Designing an antibody against a molybdopterin synthase subunit

The target is the sulfur carrier subunit of molybdopterin synthase from Pseudomonadota. The site spans several strands, nearby loops and a short stretch of helix, mixing hydrophobic, polar and charged side chains.

Target sequence: MIRILYFASLRERLGSDGETVSDAPGSVAALRAALAARGGDWQQAFAGDQRVLVAVNQEMADDASLLKDGDEVGFFPPVTGG

The starting binder is an antibody Fv: VH: EVQLVESGGGLVQPGGSLRLSCAASGFDFDGYNIHWVRQAPGKGLEWVASIRASLDATYYADSVKGRFTISADTSKNTAYLQMNSLRAEDTAVYYCARLPFLFYPDYDEEYAYWGQGTLVTVSS VL: DIQMTQSPSSLSASVGDRVTITCRASQSTNNYAAWYQQKPGKAPKLLIYSTSNLQSGVPSRFSGSRSGTDFTLTISSLQPEDFATYYCQQDRRGLVTFGQGTKVEIK

The predicted pose of the binder on its target:
């Protein structure tokens, strides 16, 4: 079971602050693809023009990062600068 | 208006139990991290526990692990701290707080909200 | 575990002084901090989040910065209402740590 958190404008676009996924994908790349496959707002967020950053267990990660049961995955947009 | 109101503090003997409540209003709290932070008389802030109710995610300081249980009732917008096996060093004002995620620097949770605190005294 | 060392533990300053408070993390795996102000008998108040972002309604004389594992709160020109105790905060892996506090007193 993986916990997913959505932040900033991504939270607003998805209408969700987070969710739990019982069938853990093997990697961040697989998770992104599964989320994008939902269509609608998820497809636009995860397969669209805007880059969505990821952290696993509060450490910056990338698409190759592996996921295991009990992991926390945070998705958020890039910092737009100050 | 966002408000957090603690209740349930009091005098209890060592080894006893007490349950604190944190009633939230002005926001749907299950999508935020709710924290318990304590402050012993004349001392600094010490984080105790937190919960994100929408994900059933709970975290505890080592000093309370195994003795305290944080929980929530989302239908009542209320978090709880069940404190068992209380010790004299648990004597403190207990605050309920909504704190921002620090690791995620560009997020909508840029505010912190604290309750007024509730005093727990553990004494013979 | 990340340990936080906040310094100084107390300081005396005059109105108009520049005040600097430092919070040092034992490791640099989390690059973000928050700063809180607490007055006697009151709950803490957030000043700075995410290391350098000023909370809404906080005067611009407060600022936060980072250099390596050192996080700094600066008050550019101390005002009478700034005499208080200040705490830094860091998070790692869902756990929260506060610094020991710095009491700012009037000289």

Every structure and outcome here is computed, and none has been measured. Residues are numbered sequentially along each chain.

1. What happens with isoleucine in place of heavy-chain Leu55 and tyrosine in place of heavy-chain Glu109? The design ranks far better than the start, which has no reliable pose. In CDR-H2, Ile55 lies against the target's Arg3, Gly18 and Glu19 and makes a backbone hydrogen bond with Thr20. In CDR-H3, Tyr109 meets target Phe7, plausibly a better partner for a ring than for a carboxylate. The swaps share the credit, and both carry forward.

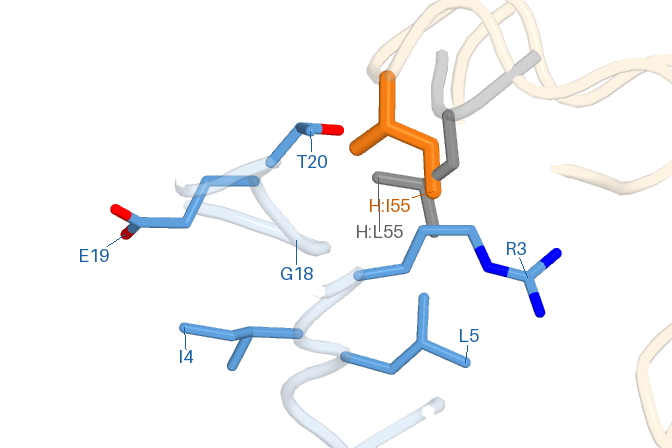
Isoleucine in place of heavy-chain Leu55 near target Arg3, Gly18, Glu19 and Thr20, with the old side chain gray, the new one orange and target residues blue. In every panel, a dashed line is a polar contact in that particular model; the text follows the consensus of the predictions, so the two can differ.

2. What about glutamate back in place of heavy-chain Tyr109, with alanine in place of light-chain Tyr32? The predicted loss is large. Heavy-chain position 109 leaves target Phe7, and salt bridges to the target's Asp17 and Arg11 disappear elsewhere. Position 32, in CDR-L1, has no lasting contact either way, so the missing Tyr109 ring is the likelier cause.

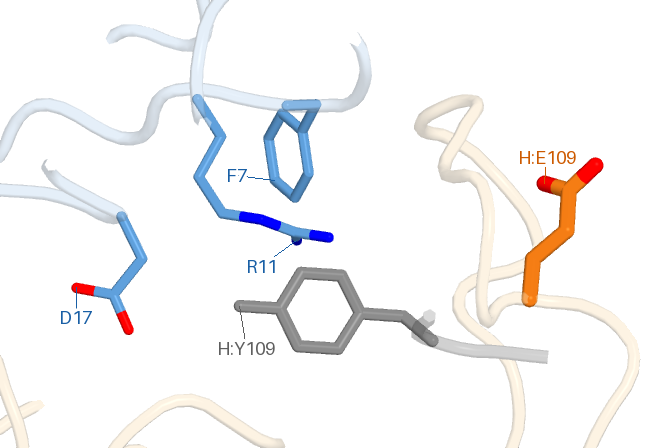
Glutamate in place of heavy-chain Tyr109, with target Phe7, Arg11 and Asp17.

3. How does leucine fare in place of light-chain Arg93? It is predicted to strengthen binding. The CDR-L3 arginine rests against target Asn57, while leucine also reaches Gln58 and Glu72. A compact, uncharged side chain may fit better against the carbon portions of these polar residues. The swap joins the best design so far.

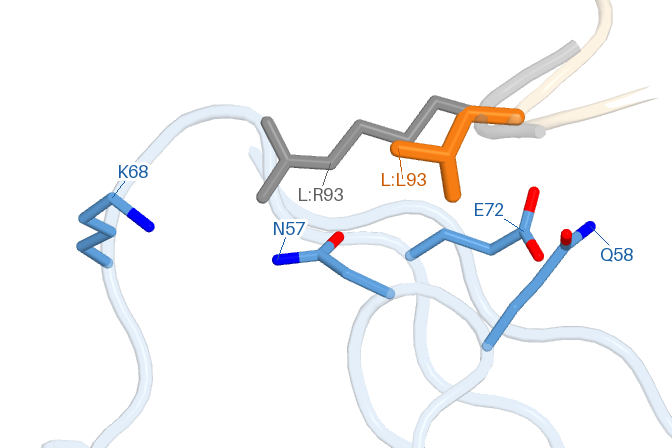
Leucine in place of light-chain Arg93, with target Asn57, Gln58 and Glu72.

4. What follows from leucine in place of heavy-chain Tyr104 and alanine in place of heavy-chain Tyr109? The modelled interface deteriorates sharply, leaving no dependable pose. Before the swaps, Tyr104 in CDR-H3 nestles among the target's Leu5, Phe7, Gln58, Gly74 and Phe76 and hydrogen-bonds to Glu72, while heavy-chain Tyr109 also touches Phe7. Smaller aliphatic side chains probably cannot cover this surface, though their separate effects are unknown.

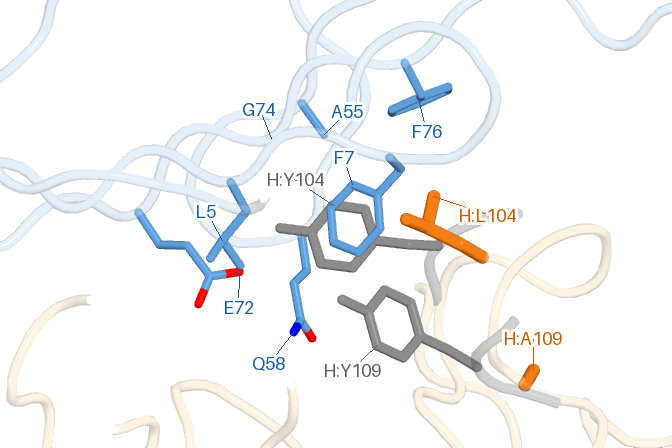
Leucine and alanine in place of heavy-chain Tyr104 and Tyr109, laid onto the earlier pose beside target Phe7, Glu72 and Phe76.

5. What comes of tyrosine in place of heavy-chain Phe101 and glycine in place of light-chain Arg92? This design ranks worse. The new CDR-H3 tyrosine keeps target Phe7 and adds Leu5. In CDR-L3, however, arginine's light contact with target Asn57, Gln58 and Glu59 dwindles to Gln58, and light-chain Leu93 loses its own packing there. Glycine may loosen the loop, but either swap could be responsible.

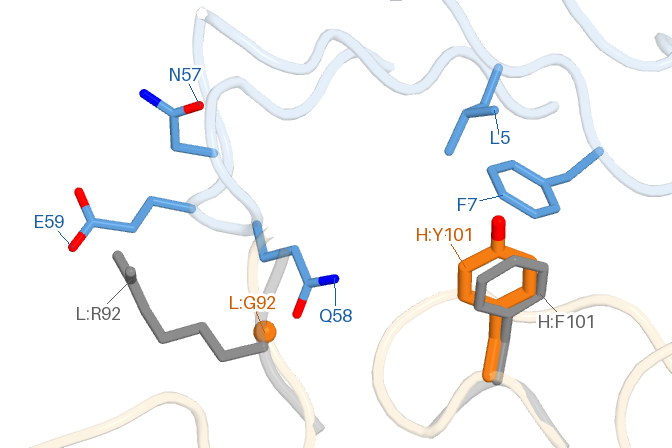
Tyrosine in place of heavy-chain Phe101 and glycine in place of light-chain Arg92, with target Leu5, Phe7, Asn57, Gln58 and Glu59.

6. How about phenylalanine in place of heavy-chain Tyr104 and asparagine in place of heavy-chain Tyr107? Together they are predicted to weaken binding. Phenylalanine keeps most of the packing, but it loses target Leu5 and has no hydroxyl to bond with Glu72. Asparagine gives up a faint contact with target Glu12. The hydroxyl at heavy-chain position 104 may matter, although this pair cannot prove it.

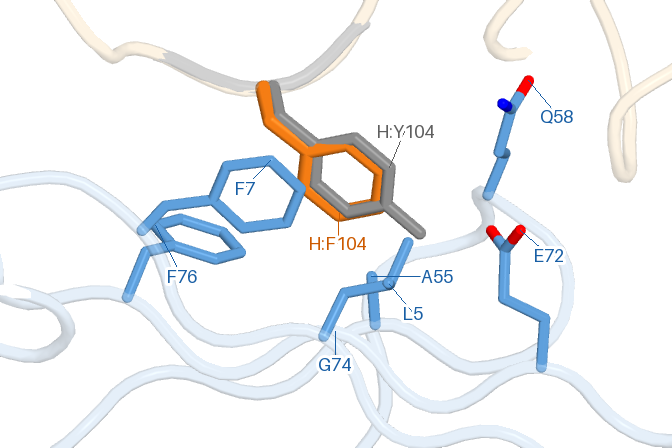
Phenylalanine in place of heavy-chain Tyr104, with target Phe7, Gln58, Glu72 and Phe76.

7. What do isoleucine in place of heavy-chain Phe101 and glutamate in place of heavy-chain Asp108 bring? They bring a predicted gain. Isoleucine only grazes target Phe7, where the ring made fuller contact, and glutamate leans on target Arg11 without aspartate's salt bridge. Heavy-chain Arg52 adds a hydrogen bond to the backbone of target Asp17. The local contacts do not readily explain the gain, but both CDR-H3 swaps enter the best design so far.

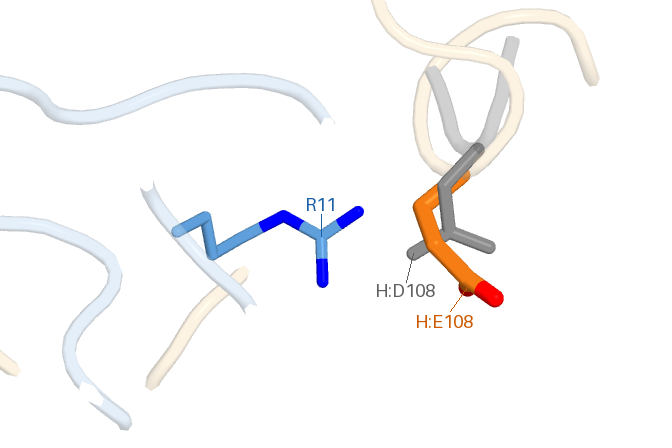
Glutamate in place of heavy-chain Asp108, with target Arg11.

8. What is the effect of valine in place of heavy-chain Ala57 and serine in place of heavy-chain Pro105? The modelled interface deteriorates. Valine, in CDR-H2, makes fuller contact with target Arg3, but serine loses proline's contact with target Phe76. The pose shifts, and heavy-chain Arg52 and Ser54 release target Asp17. Proline's rigid ring may help hold CDR-H3 in shape.

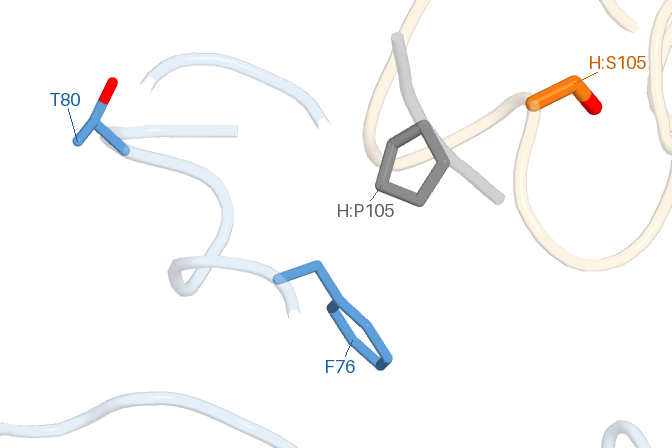
Serine in place of heavy-chain Pro105, with target Phe76 and Thr80.

9. Does leucine in place of heavy-chain Tyr59 make a difference? The design ranks about the same, and the swap is not kept. This CDR-H2 position loses its hydrogen bond to target Arg3, while light-chain Leu93 gains a backbone hydrogen bond with target Gln58. The tyrosine's bond seems either dispensable or compensated.

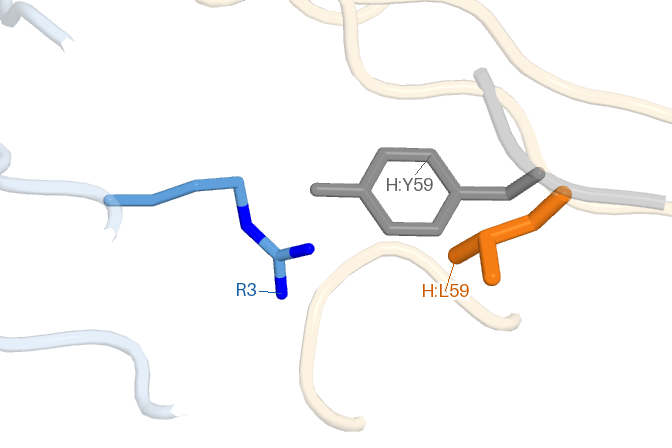
Leucine in place of heavy-chain Tyr59, with target Arg3.

10. And asparagine in place of heavy-chain Tyr111? Predicted binding is essentially unchanged, so tyrosine stays. Neither side chain has a lasting target contact from this part of CDR-H3. Elsewhere, heavy-chain Ile55 reaches target Leu5 and light-chain Leu93 bonds with target Gln58, to no evident benefit.

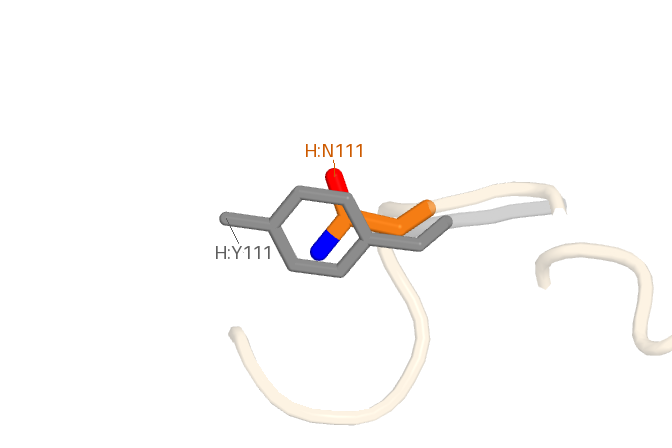
Asparagine in place of heavy-chain Tyr111, with no target residue near enough to draw.

11. What does serine do in place of heavy-chain Ala53? The ranking holds about level, and alanine is retained. Neither residue engages the target from this CDR-H2 position, so the added hydroxyl apparently finds no partner there. Heavy-chain Ile55 again picks up target Leu5.

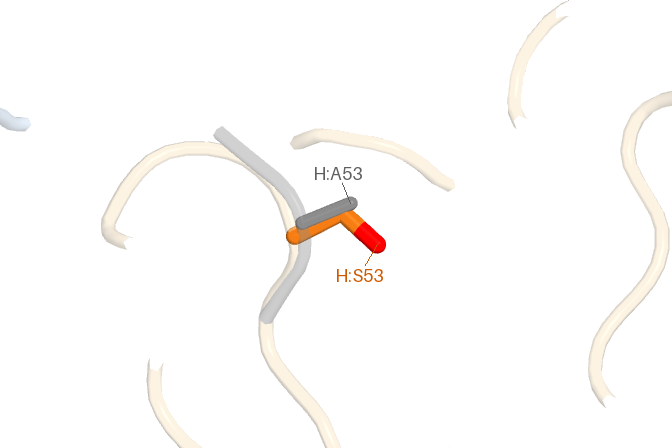
Serine in place of heavy-chain Ala53, with no target residue close enough to show.

12. How does the design respond to tyrosine in place of heavy-chain Phe103 and glutamine in place of light-chain Leu93? It ranks far worse. The CDR-H3 tyrosine keeps target Ala55 and Gln58 and adds Glu59 and Phe76. Glutamine merely brushes the target loop from Asn57 to Glu59 and loses Glu72. The pose moves, breaking the bonds from heavy-chain Arg52 and Ser54 to target Asp17. Extra local contact apparently cannot offset these losses.

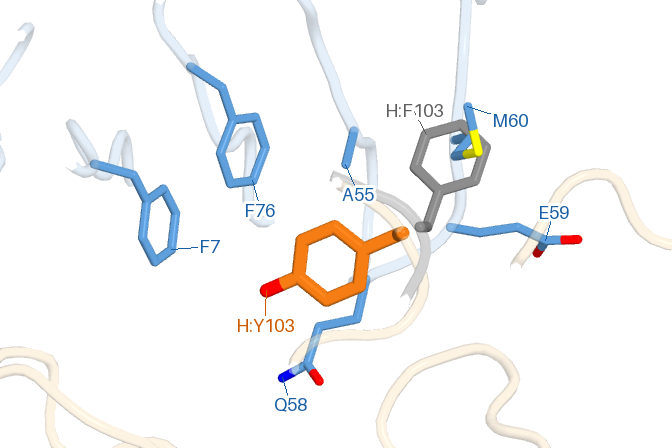
Tyrosine in place of heavy-chain Phe103, with the old binder laid onto the new pose beside target Ala55, Gln58, Glu59 and Phe76.

13. What about threonine in place of heavy-chain Arg52 and valine in place of heavy-chain Tyr104? The predicted loss is large, and no trustworthy pose remains. Threonine cannot reproduce arginine's salt bridge to target Asp17. Valine lacks both the ring that meets target Phe7 and Phe76 and the hydroxyl that reaches Glu72. Either absence, or both, could explain the result.

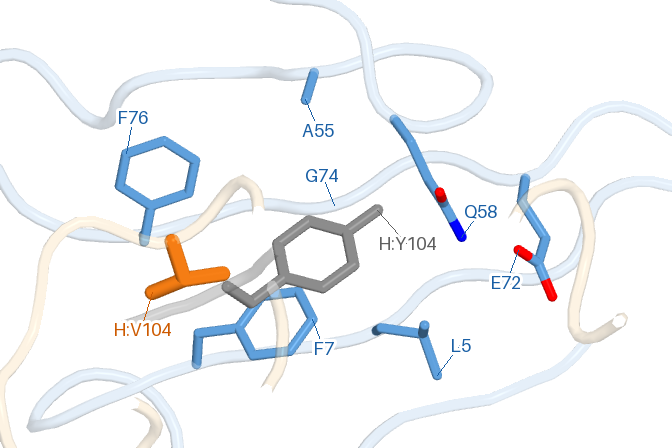
Valine in place of heavy-chain Tyr104, with target Phe7, Gln58, Glu72 and Phe76.

14. What happens with arginine in place of heavy-chain Tyr107 and tryptophan in place of heavy-chain Tyr109? The pair is predicted to weaken binding greatly. Tryptophan still meets target Phe7, but arginine drops the hydrogen bond to target Glu12. Heavy-chain Glu108 leaves target Arg11, and heavy-chain Arg52 loses its salt bridge. Added positive charge near Arg11 or tryptophan's bulk could be unsettling the fit.

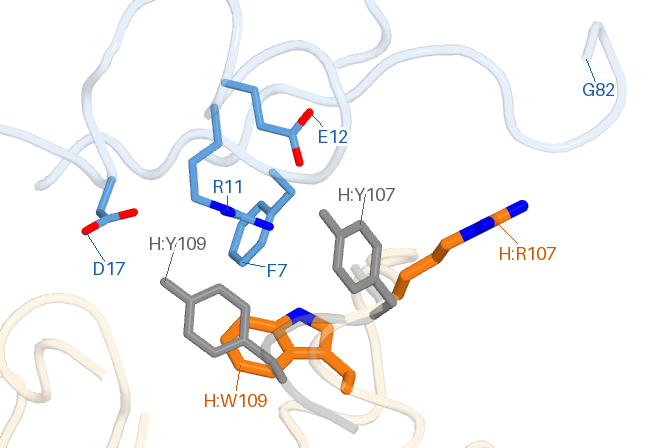
Arginine and tryptophan in place of heavy-chain Tyr107 and Tyr109, with target Phe7, Arg11, Glu12 and Asp17.

15. Where do glycine in place of heavy-chain Asp106 and lysine in place of light-chain Arg92 lead? The modelled interface deteriorates badly. The CDR-H3 aspartate touches target Phe7 and Ala8, hydrogen-bonds to the Ala8 backbone and pairs with Arg11's positive charge. Glycine does none of this. Lysine preserves the salt bridge to target Glu59, though not the bond to the Asn57 backbone, so losing the aspartate looks the larger cost.

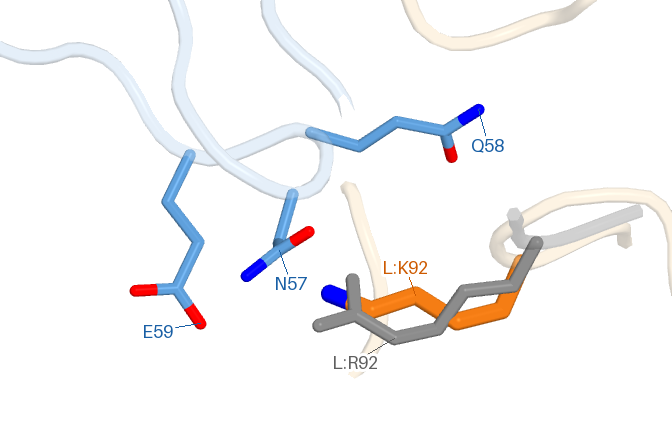
Lysine in place of light-chain Arg92, with target Asn57, Gln58 and Glu59.

16. How does asparagine fare in place of both heavy-chain Tyr59 and Tyr104? The design ranks far worse and cannot be placed reliably on the target. The tyrosines hydrogen-bond to target Arg3 and Glu72 respectively, and asparagine, though polar, lacks their reach and broad surface. Since heavy-chain position 59 tolerates leucine, suspicion falls mainly on position 104.

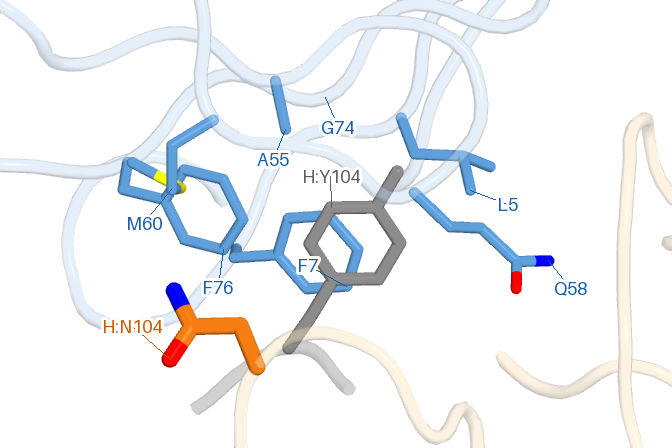
Asparagine in place of heavy-chain Tyr104, with target Phe7, Gln58, Gly74 and Phe76.

17. What comes of arginine in place of heavy-chain Gly31 and methionine in place of heavy-chain Ile55? Predicted binding stays about level, and neither swap is kept. In CDR-H1, arginine turns a glancing contact with target Asp17 into packing and hydrogen-bonds to the Gly15 backbone. Methionine keeps isoleucine's packing and adds target Leu5, but the backbone bond with Thr20 goes. Gains and losses may cancel.

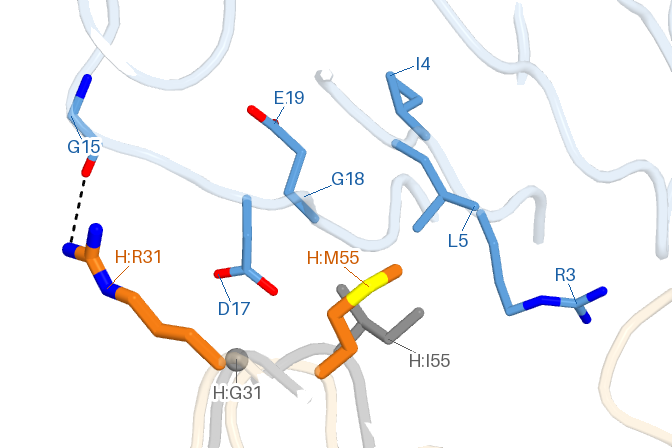
Arginine and methionine in place of heavy-chain Gly31 and Ile55, with target Arg3, Leu5, Gly15, Asp17 and Glu19.

The best design overall is design 7, which ranks far better than the start and has a confidently predicted interface. It carries heavy-chain Ile55, Ile101, Glu108 and Tyr109, along with light-chain Leu93.

Its sequence: VH: EVQLVESGGGLVQPGGSLRLSCAASGFDFDGYNIHWVRQAPGKGLEWVASIRASIDATYYADSVKGRFTISADTSKNTAYLQMNSLRAEDTAVYYCARLPILFYPDYEYEYAYWGQGTLVTVSS VL: DIQMTQSPSSLSASVGDRVTITCRASQSTNNYAAWYQQKPGKAPKLLIYSTSNLQSGVPSRFSGSRSGTDFTLTISSLQPEDFATYYCQQDRLGLVTFGQGTKVEIK

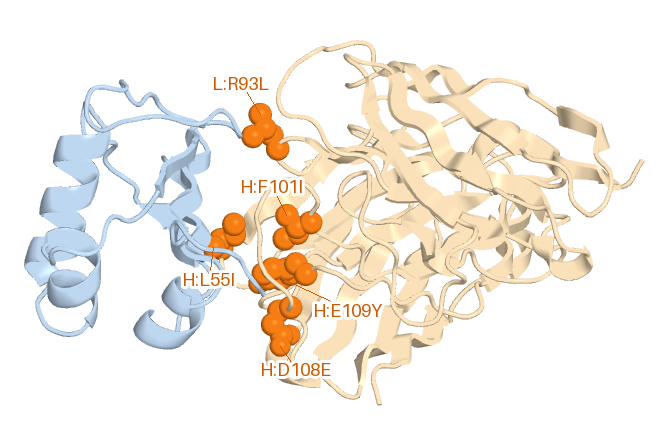
The whole final complex, with the target pale blue, the binder pale orange and side chains that differ from the start as orange spheres.

What does this target want from a binder? The predictions favor a CDR-H3 that covers the target's Phe7 and Phe76 surface with rings. Heavy-chain Tyr104 is central, combining aromatic packing with a hydrogen bond to target Glu72. Every design that replaces it ranks worse or far worse, though each includes another swap. Around it, heavy-chain Phe103, Pro105 and Tyr109 meet target Ala55, Phe76 and Phe7 respectively.

At the edges, the predictions favor complementary charges: heavy-chain Arg52 for target Asp17, heavy-chain Asp106 for target Arg11, and light-chain Arg92 for target Glu59. Heavy-chain Ser54 and Tyr107 add hydrogen bonds to target Asp17 and Glu12. Aliphatic side chains suit heavy-chain position 55 and light-chain position 93, where leucine gives the only predicted gain traced to a single swap. Heavy-chain positions 53, 59 and 111 tolerate the alternatives tried.

The predictions argue against shrinking the central tyrosines, putting glutamate at heavy-chain position 109 or stripping away heavy-chain Asp106. They also disfavor changes that cost the salt bridge to target Asp17, even when new contacts appear elsewhere.